Interviewer: What is the target, and where does the binder sit?

Designer: It is adenosylmethionine decarboxylase from an unclassified Tenacibaculum, possibly just one domain. The binder, a nanobody, sits against a mostly helical surface with both hydrophobic and charged side chains. Structures and outcomes here are computed, so every statement about binding is a prediction, not a measurement.

Interviewer: The target sequence is: MKRLGYHGLWEINDSPSELLKFEKTIKPFMDAVADTANLTVLSRNFKQFSPYGVTGVFLLSESHLSIHTWPEHGYAALDLFSCKKFNASLIKELIKEHFETETIVFTSIERGLIDRLELKSQ

The starting nanobody, numbered sequentially like the target, is: EVQLVESGGGLVQAGGSLRLSCVASGITLGNKGLAWYRQPPGNERDWVATIVQTVTIYADSVKGRFTVSRDNAKNTLYLQMNSLEPEDTATYYCWDRKNKIWGQGTLVTVSS

Here is the predicted structure of the unmutated complex.
């Protein structure tokens, strides 16, 4: 079955709130994820919320990477949608060590599934 | 005794370089995340750099100037600091997340 994209979703729980409050901690992490996955970042857009919390979105050649943080809940949501496969296990290790948590739930979804009968007719 | 000991701090002129060492004794440095933090005078402790396996992550303020590395045979974490600026003046600490221990700190003073 042919697929057009890979969508990884990480639920990051039980992170110390200080690590989730500010862009200065979030942006370098997102850069490292993109670098590790060999993704090309076209633009970076961040919103620093008051008093705390960050939304970050990277437009990629391969689609997008985003994060939303809720420091008051020790929670962040990380999304990576890419037409290229990526090493989800290594990204999980980056999350664990950068956000100082072991409590991570990962979901993977394949997108753009193409009917195999069309491929055979060619 | 289990401890992390930083060394290599000192007084240096702007534009200069220093190499900090963090030696573990009584334990083996974790093969998980190891990090450098710094505390400028009168300020909160700020994250500087992390190494996870072979992946390195740097605060934007030091990216391109600082390099974190480790030597497992010497049980040592390093921070190579180049193109130092007065704003880099701080006490530098190493952090081993696996073992949950901090070093005692080493002072770096960058004069203009």
């Amino acid at each position: 079955m042919k697929r057009l994209g890979y969508h990884g979703l990480w639920e990051i729980n039980d992170s110390p709130s200080e690590l989730l409050k500010f862009e200065k901690t979030i942006k370098p992490f997102m850069d490292a994820v993109a670098d590790t996955a060999n993704l090309t970042v076209l633009s970076r857009n961040f919103k620093q919320f008051s008093p705390y919390g960050v939304t970050g979105v990277f437009l990629l050649s391969e689609s997008h990477l985003s994060i939303h943080t809720w420091p008051e809940h020790g929670y962040a949501a990380l999304d990576l949608f890419s037409c290229k496969k990526f090493n989800a296990s290594l990204i999980k290790e980056l999350i664990k060590e950068h956000f100082e948590t072991e409590t991570i739930v990962f979901t993977s979804i394949e997108r753009g599934l193409i009917d195999r009968l069309e491929l055979k007719s060619q | 005794e289990v401890q992390l000991v930083e060394s290599g701090g000192g007084l240096v002129q702007a534009g200069g370089s220093l190499r900090l060492s963090c030696v573990a004794s009584g334990i083996t440095l974790g093969n998980k995340g190891l990090a450098w933090y710094r505390q400028p005078p009168g300020n909160e402790r700020d994250w500087v750099a992390t190494i996870v396996q072979t992946v390195t992550i740097y605060a934007d303020s030091v990216k391109g100037r600082f390099t974190v590395s480790r030597d497992n045979a010497k049980n040592t974490l390093y921070l190579q600091m180049n193109s130092l600026e007065p704003e880099d003046t701080a006490t530098y600490y190493c952090w081993d997340r696996k073992n949950k221990i901090w070093g005692q700190g080493t002072l770096v003073t960058v004069s203009s």

What holds them together?

Designer: The binder's CDR2 residues Val52, Val55 and Ile57, with framework Trp47, cover a target patch including Pro28, Ala32, Leu90, Leu94 and His98. Around it, binder Lys32, Asp46, Asp60 and Arg97 form salt bridges. Each variant is built on the best design so far, the incumbent, and compared with it.

Interviewer: What happens with p.Ile57Phe in CDR2 and p.Arg97Leu in CDR3?

Designer: The variant is inferior by the score, with no reliable pose. Ile57 rests on the target's Pro28 and Ala32, while Arg97 forms salt bridges with its Glu97 and Glu102. Phenylalanine may crowd the first site, and leucine lacks the charge for the second.

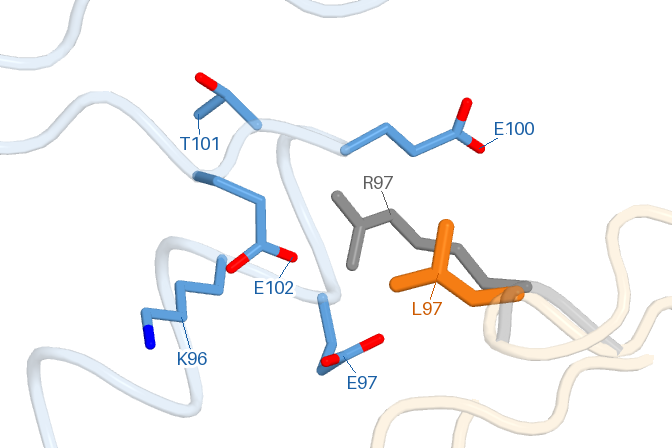
The p.Arg97Leu change, overlaid on the earlier pose near target Glu97, Glu100 and Glu102, with the old side chain gray, the new one orange and target residues blue. Here and below, any dashes link polar atoms that lie close in one sampled model; some don't hold up in repeat predictions, and the text doesn't count them.

Interviewer: And p.Ile57Tyr with p.Arg97Thr?

Designer: These are predicted to destabilize the complex, leaving the pose uncertain. Again an aromatic ring replaces an aliphatic side chain, and a neutral residue faces the target's glutamates. Either could be responsible.

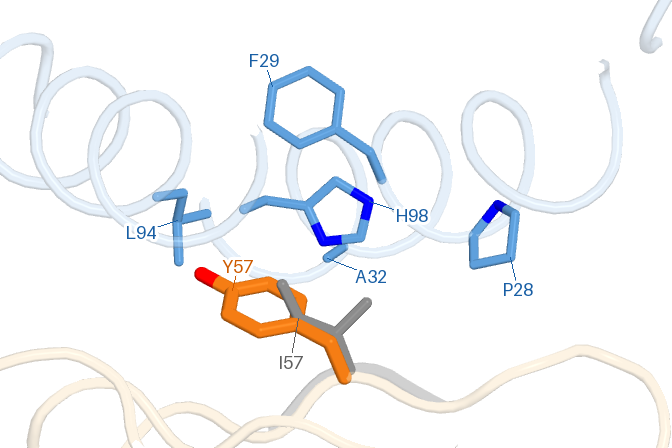
The p.Ile57Tyr change, overlaid on the earlier pose near target Pro28, Ala32 and Leu94.

Interviewer: What about p.Ile57Thr alone?

Designer: It is expected to be a weaker binder, and no dependable pose emerges. Threonine keeps isoleucine's branching but is smaller and polar, so I infer that the target's Pro28 and Ala32 need fuller hydrophobic cover.

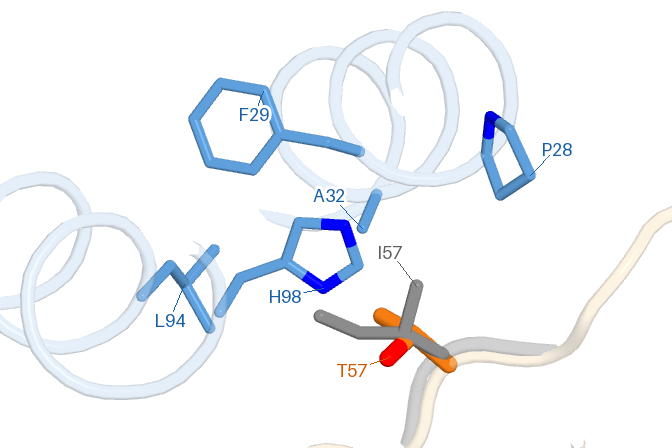
The p.Ile57Thr change, overlaid on the earlier pose near target Pro28, Ala32 and Leu94.

Interviewer: How do p.Gly33Leu in CDR1 and p.Trp95Tyr in CDR3 fare?

Designer: By the model, the variant is less likely to bind, and its placement is unclear. Gly33 makes a backbone hydrogen bond to target Glu97, and Trp95 only grazes target Glu100. Leucine might obstruct that close backbone approach, though the changes can't be separated.

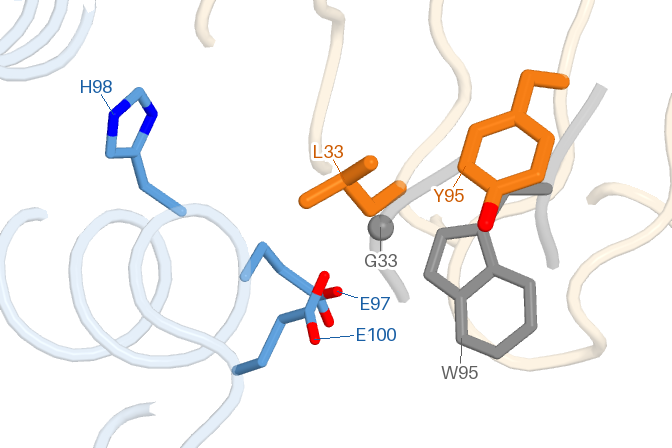
The p.Gly33Leu and p.Trp95Tyr changes, with target Glu97, His98 and Glu100.

Interviewer: What of p.Lys32Arg in CDR1 with p.Thr50Ser in CDR2?

Designer: This variant is far superior by the score and becomes the incumbent. Oddly, neither new residue holds a steady target contact, and both Lys32's salt bridge to target Glu93 and Gly33's hydrogen bond disappear. Meanwhile, binder Gln53 gains packing against target Leu90, and binder Val55 against target Thr36. CDR2 may be seated better, but neither change can be credited alone.

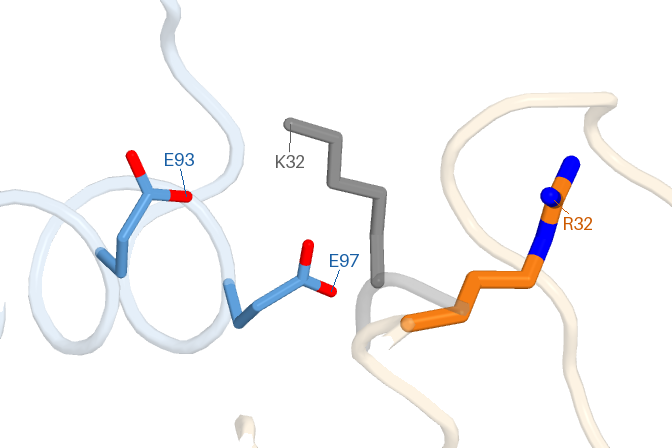
The p.Lys32Arg change, with target Glu93 and Glu97.

Interviewer: On that background, what does p.Arg97Lys do?

Designer: It is predicted to be severely damaging, with no trustworthy pose. Here Arg97 hydrogen-bonds to the backbone of target Lys96, lies against Glu97 and Glu100, and pairs with Glu97 and Glu102. Lysine keeps the charge, but this arrangement probably needs arginine's broader guanidinium group.

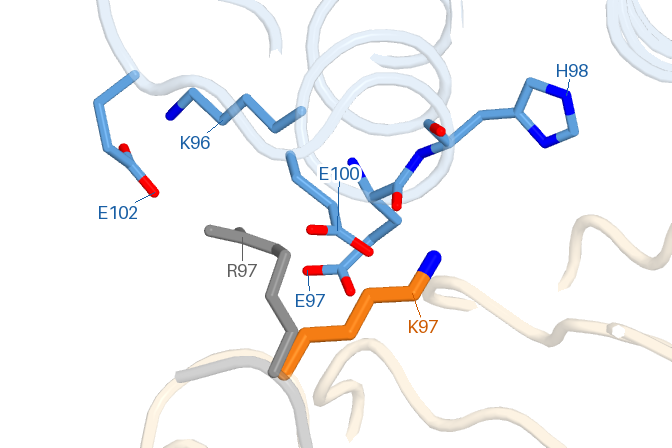
The p.Arg97Lys change, overlaid on the earlier pose near target Lys96, Glu97 and Glu102.

Interviewer: And p.Arg32Asn with p.Leu34Ile, both in CDR1?

Designer: The model finds this variant much less likely to bind and cannot place it firmly. Arg32 has no steady partner and Leu34 only brushes target Glu97, so the contacts don't explain the drop.

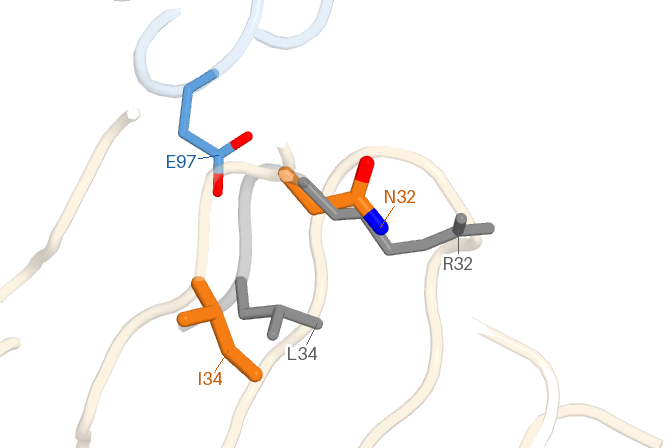
The p.Leu34Ile and p.Arg32Asn changes, with target Glu97.

Interviewer: How about p.Gly33Tyr with p.Arg97Asn?

Designer: They are predicted to destabilize the complex greatly, and the pose is unresolved. Tyrosine adds a ring where glycine just skims target Glu97, while short, neutral asparagine cannot reproduce arginine's salt bridges. Both could contribute.

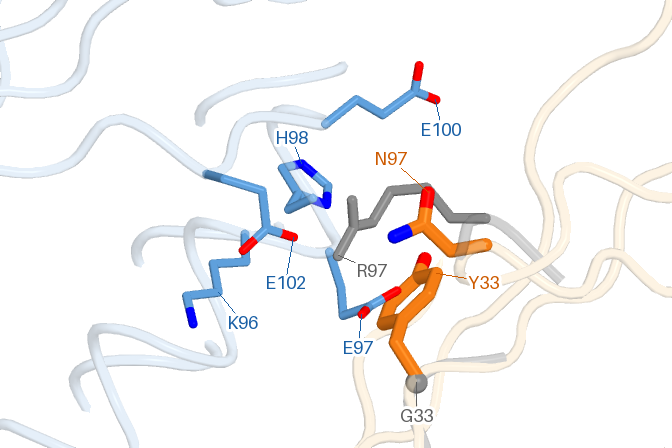
The p.Arg97Asn and p.Gly33Tyr changes, overlaid on the earlier pose near target Glu97, Glu100 and Glu102.

Interviewer: What does p.Gly33Thr do by itself?

Designer: It is expected to be a much weaker binder, without a convincing pose. Gly33 has little contact with target Glu97 to lose, so I suspect that the position lacks room for a side chain, or that the loop needs glycine's flexibility.

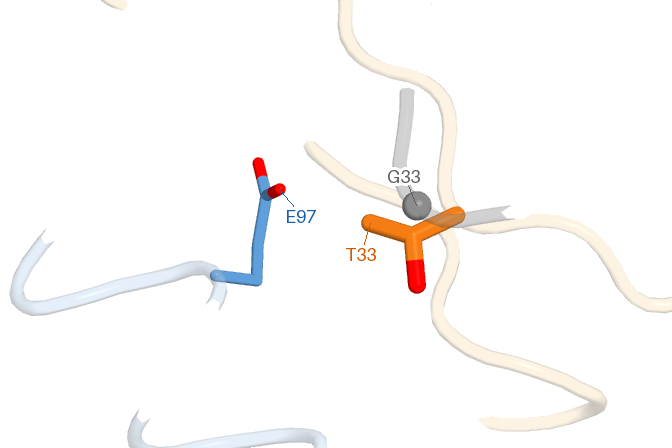
The p.Gly33Thr change, with target Glu97.

Interviewer: What about p.Arg32Asn with p.Gln53Arg in CDR2?

Designer: The pair is far inferior by the score and yields no settled pose. Gln53 lies against target Leu90, a hydrophobic surface that may suit a charged residue poorly, but the change at 32 clouds that inference.

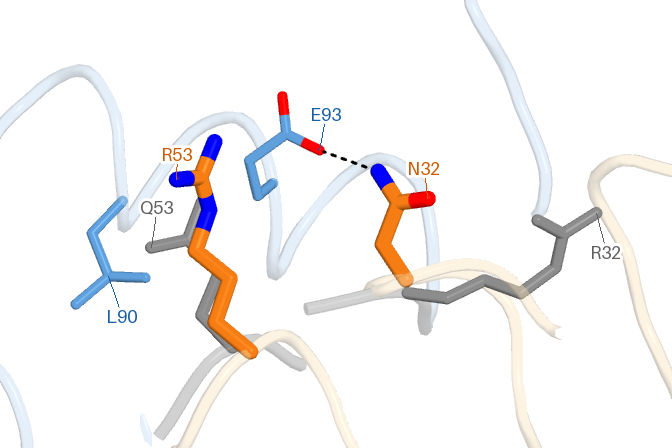
The p.Gln53Arg and p.Arg32Asn changes, with target Leu90 and Glu93.

Interviewer: And p.Val55Leu with p.Arg97Lys?

Designer: Binding is much less likely, by the model, and the pose is doubtful. Val55 nestles against the target's Thr36, Leu90 and Leu94, where leucine could be too long. However, Lys97 alone has this effect on the same incumbent, so we learn little about leucine.

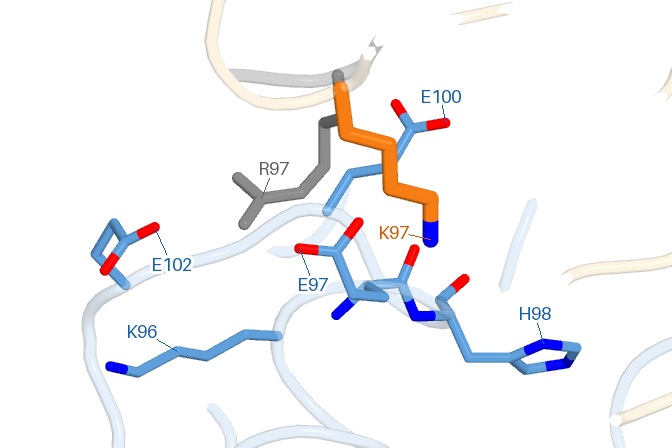
The p.Arg97Lys change, overlaid on the earlier pose near target Lys96, Glu97 and Glu102.

Interviewer: How does p.Arg97Pro fare?

Designer: It is predicted to be highly damaging, with no clear pose. Proline offers neither a charge for the target's glutamates nor a hydrogen-bond donor for its Lys96 backbone, and it may also distort CDR3.

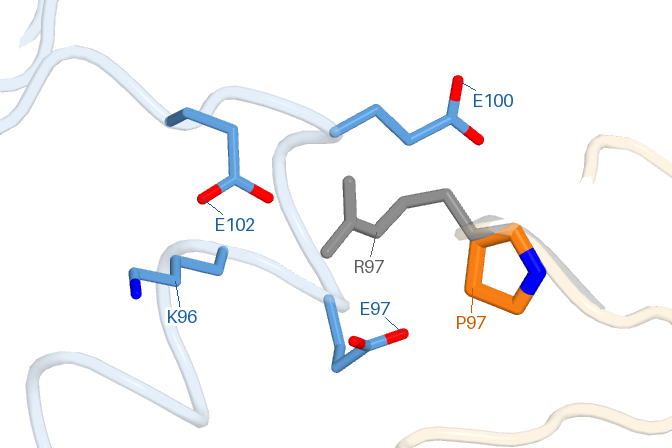
The p.Arg97Pro change, overlaid on the earlier pose near target Lys96, Glu97 and Glu102.

Interviewer: What of p.Val52Gly with p.Ala59Thr in CDR2?

Designer: A far weaker binder is expected, and its position is uncertain. Glycine removes the side chain that packs against the target's Glu93, Leu94 and Glu97, probably leaving a gap. Ala59 hardly reaches target Pro28, but its replacement could matter too.

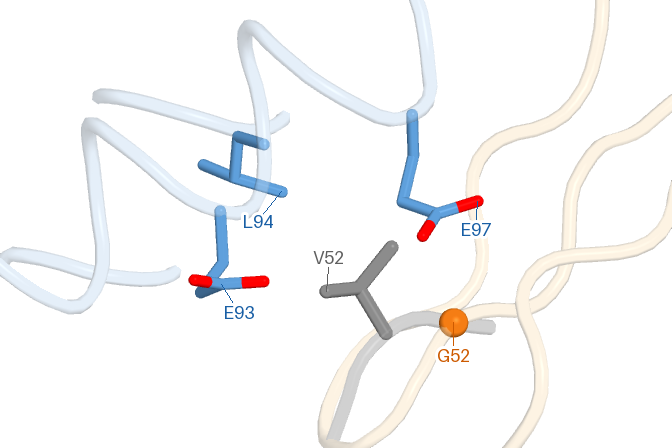
The p.Val52Gly change, with target Glu93, Leu94 and Glu97.

Interviewer: And p.Val55Tyr with p.Thr56Tyr in the same loop?

Designer: Together they are predicted to destabilize the complex sharply, with no credible pose. Val55 fits against the target's Thr36, Leu90 and Leu94, and Thr56 lightly touches its Ala32. Adjacent rings may be too bulky for these helices.

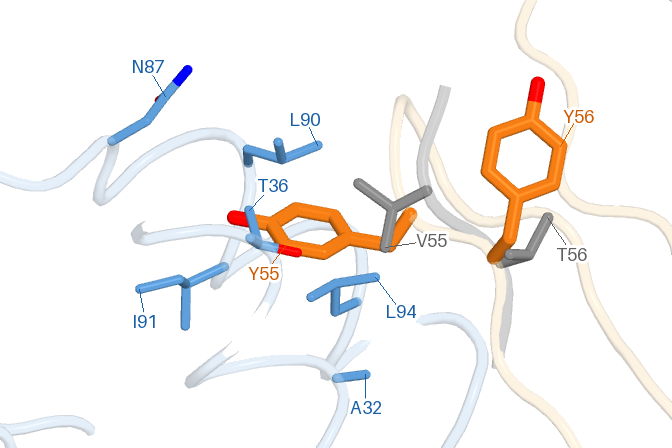
The p.Val55Tyr and p.Thr56Tyr changes, overlaid on the earlier pose near target Ala32, Thr36, Leu90 and Leu94.

Interviewer: What happens with p.Arg32Asn and CDR2's p.Thr54Asp?

Designer: The variant is inferior by the score, though it keeps a pose. Neither position steadily contacts the target before or after. Binder Tyr37 gains a hydrogen bond to target Glu100, but the packing of Gln53 on target Leu90 and Val55 on target Thr36 is lost. That suggests this packing matters more than the new bond.

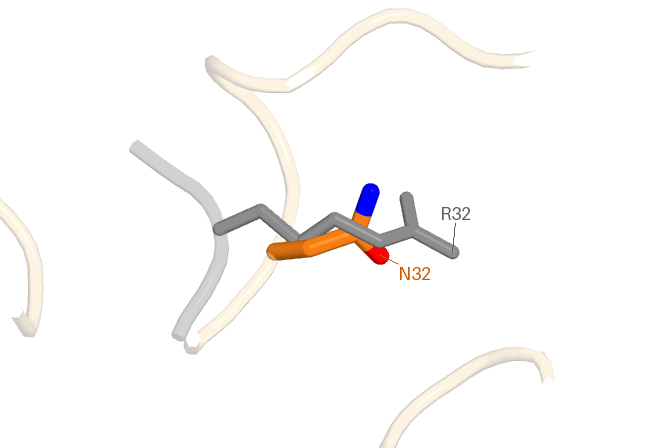
The p.Arg32Asn change, with no target residue close enough to draw.

Interviewer: How about p.Tyr58Trp in CDR2 with p.Trp95Val in CDR3?

Designer: These are predicted to be advantageous, and the variant becomes the incumbent. Trp58 grazes target Pro28 just as tyrosine does, while Val95 gives up tryptophan's slight touch on target Glu100. Binder Arg97 trades its salt bridges with target Glu97 and Glu102 for one with Glu100, and no longer packs against Glu97. The benefit may be indirect, and I can't assign it to either change.

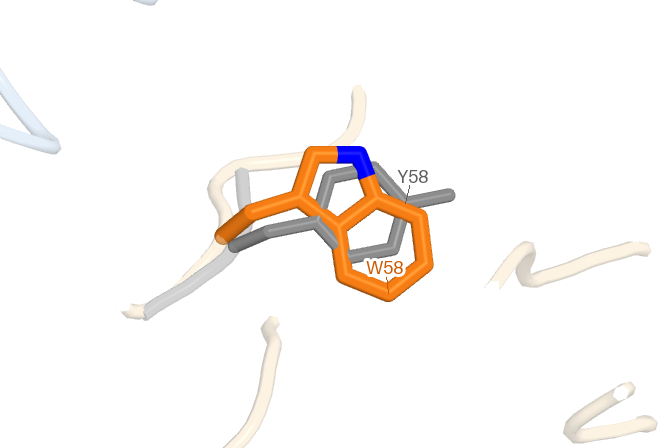
The p.Tyr58Trp change, with no target residue close enough to draw.

Interviewer: And p.Arg97Lys on this incumbent?

Designer: It is expected to be a stronger binder, and the change is kept. In this background Arg97 packs and pairs with target Glu100 and hydrogen-bonds to the backbones of target Glu97 and His98. Lysine retains all but the His98 bond, so the contacts don't explain the gain itself. They do suggest why the same change fares so differently now: with the salt bridge moved to Glu100, a compact amino group can suffice.

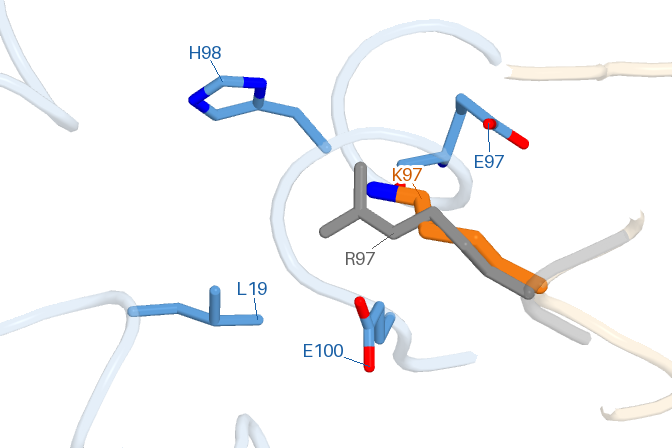
The p.Arg97Lys change, with target Glu97, His98 and Glu100.

Interviewer: Which design is best overall?

Designer: That last variant, carrying p.Lys32Arg, p.Thr50Ser, p.Tyr58Trp, p.Trp95Val and p.Arg97Lys. It is far superior to the start by the score, and its interface is confidently predicted.

Its sequence is: EVQLVESGGGLVQAGGSLRLSCVASGITLGNRGLAWYRQPPGNERDWVASIVQTVTIWADSVKGRFTVSRDNAKNTLYLQMNSLEPEDTATYYCVDKKNKIWGQGTLVTVSS

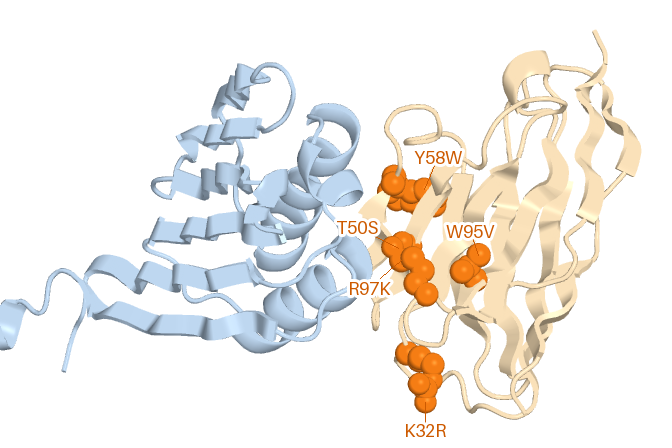
The whole final complex, with the target pale blue, the binder pale orange and side chains that differ from the start as orange spheres.

Interviewer: So what does this target want from a binder?

Designer: The predictions favor a close-fitting hydrophobic center. Binder Val52, Val55 and Ile57 supply branched aliphatic side chains around target Leu94, with Ile57 and Trp47 covering target Pro28 and His98. Binder Gln53 lies on target Leu90, and Ser50 on target Glu97.

At the rim, they favor complementary charges: binder Asp60 with target Lys27, binder Lys63 with target Asp31, and a positive residue at binder position 97. That means arginine when it pairs with target Glu97 and Glu102, and preferably lysine when it pairs with Glu100.

The clearest things to avoid are threonine at binder positions 33 or 57 and proline at 97, so keep Gly33 and Ile57. Paired changes argue more tentatively against aromatic rings at 55 to 57, glycine at 52, asparagine at 32 and other neutral residues at 97.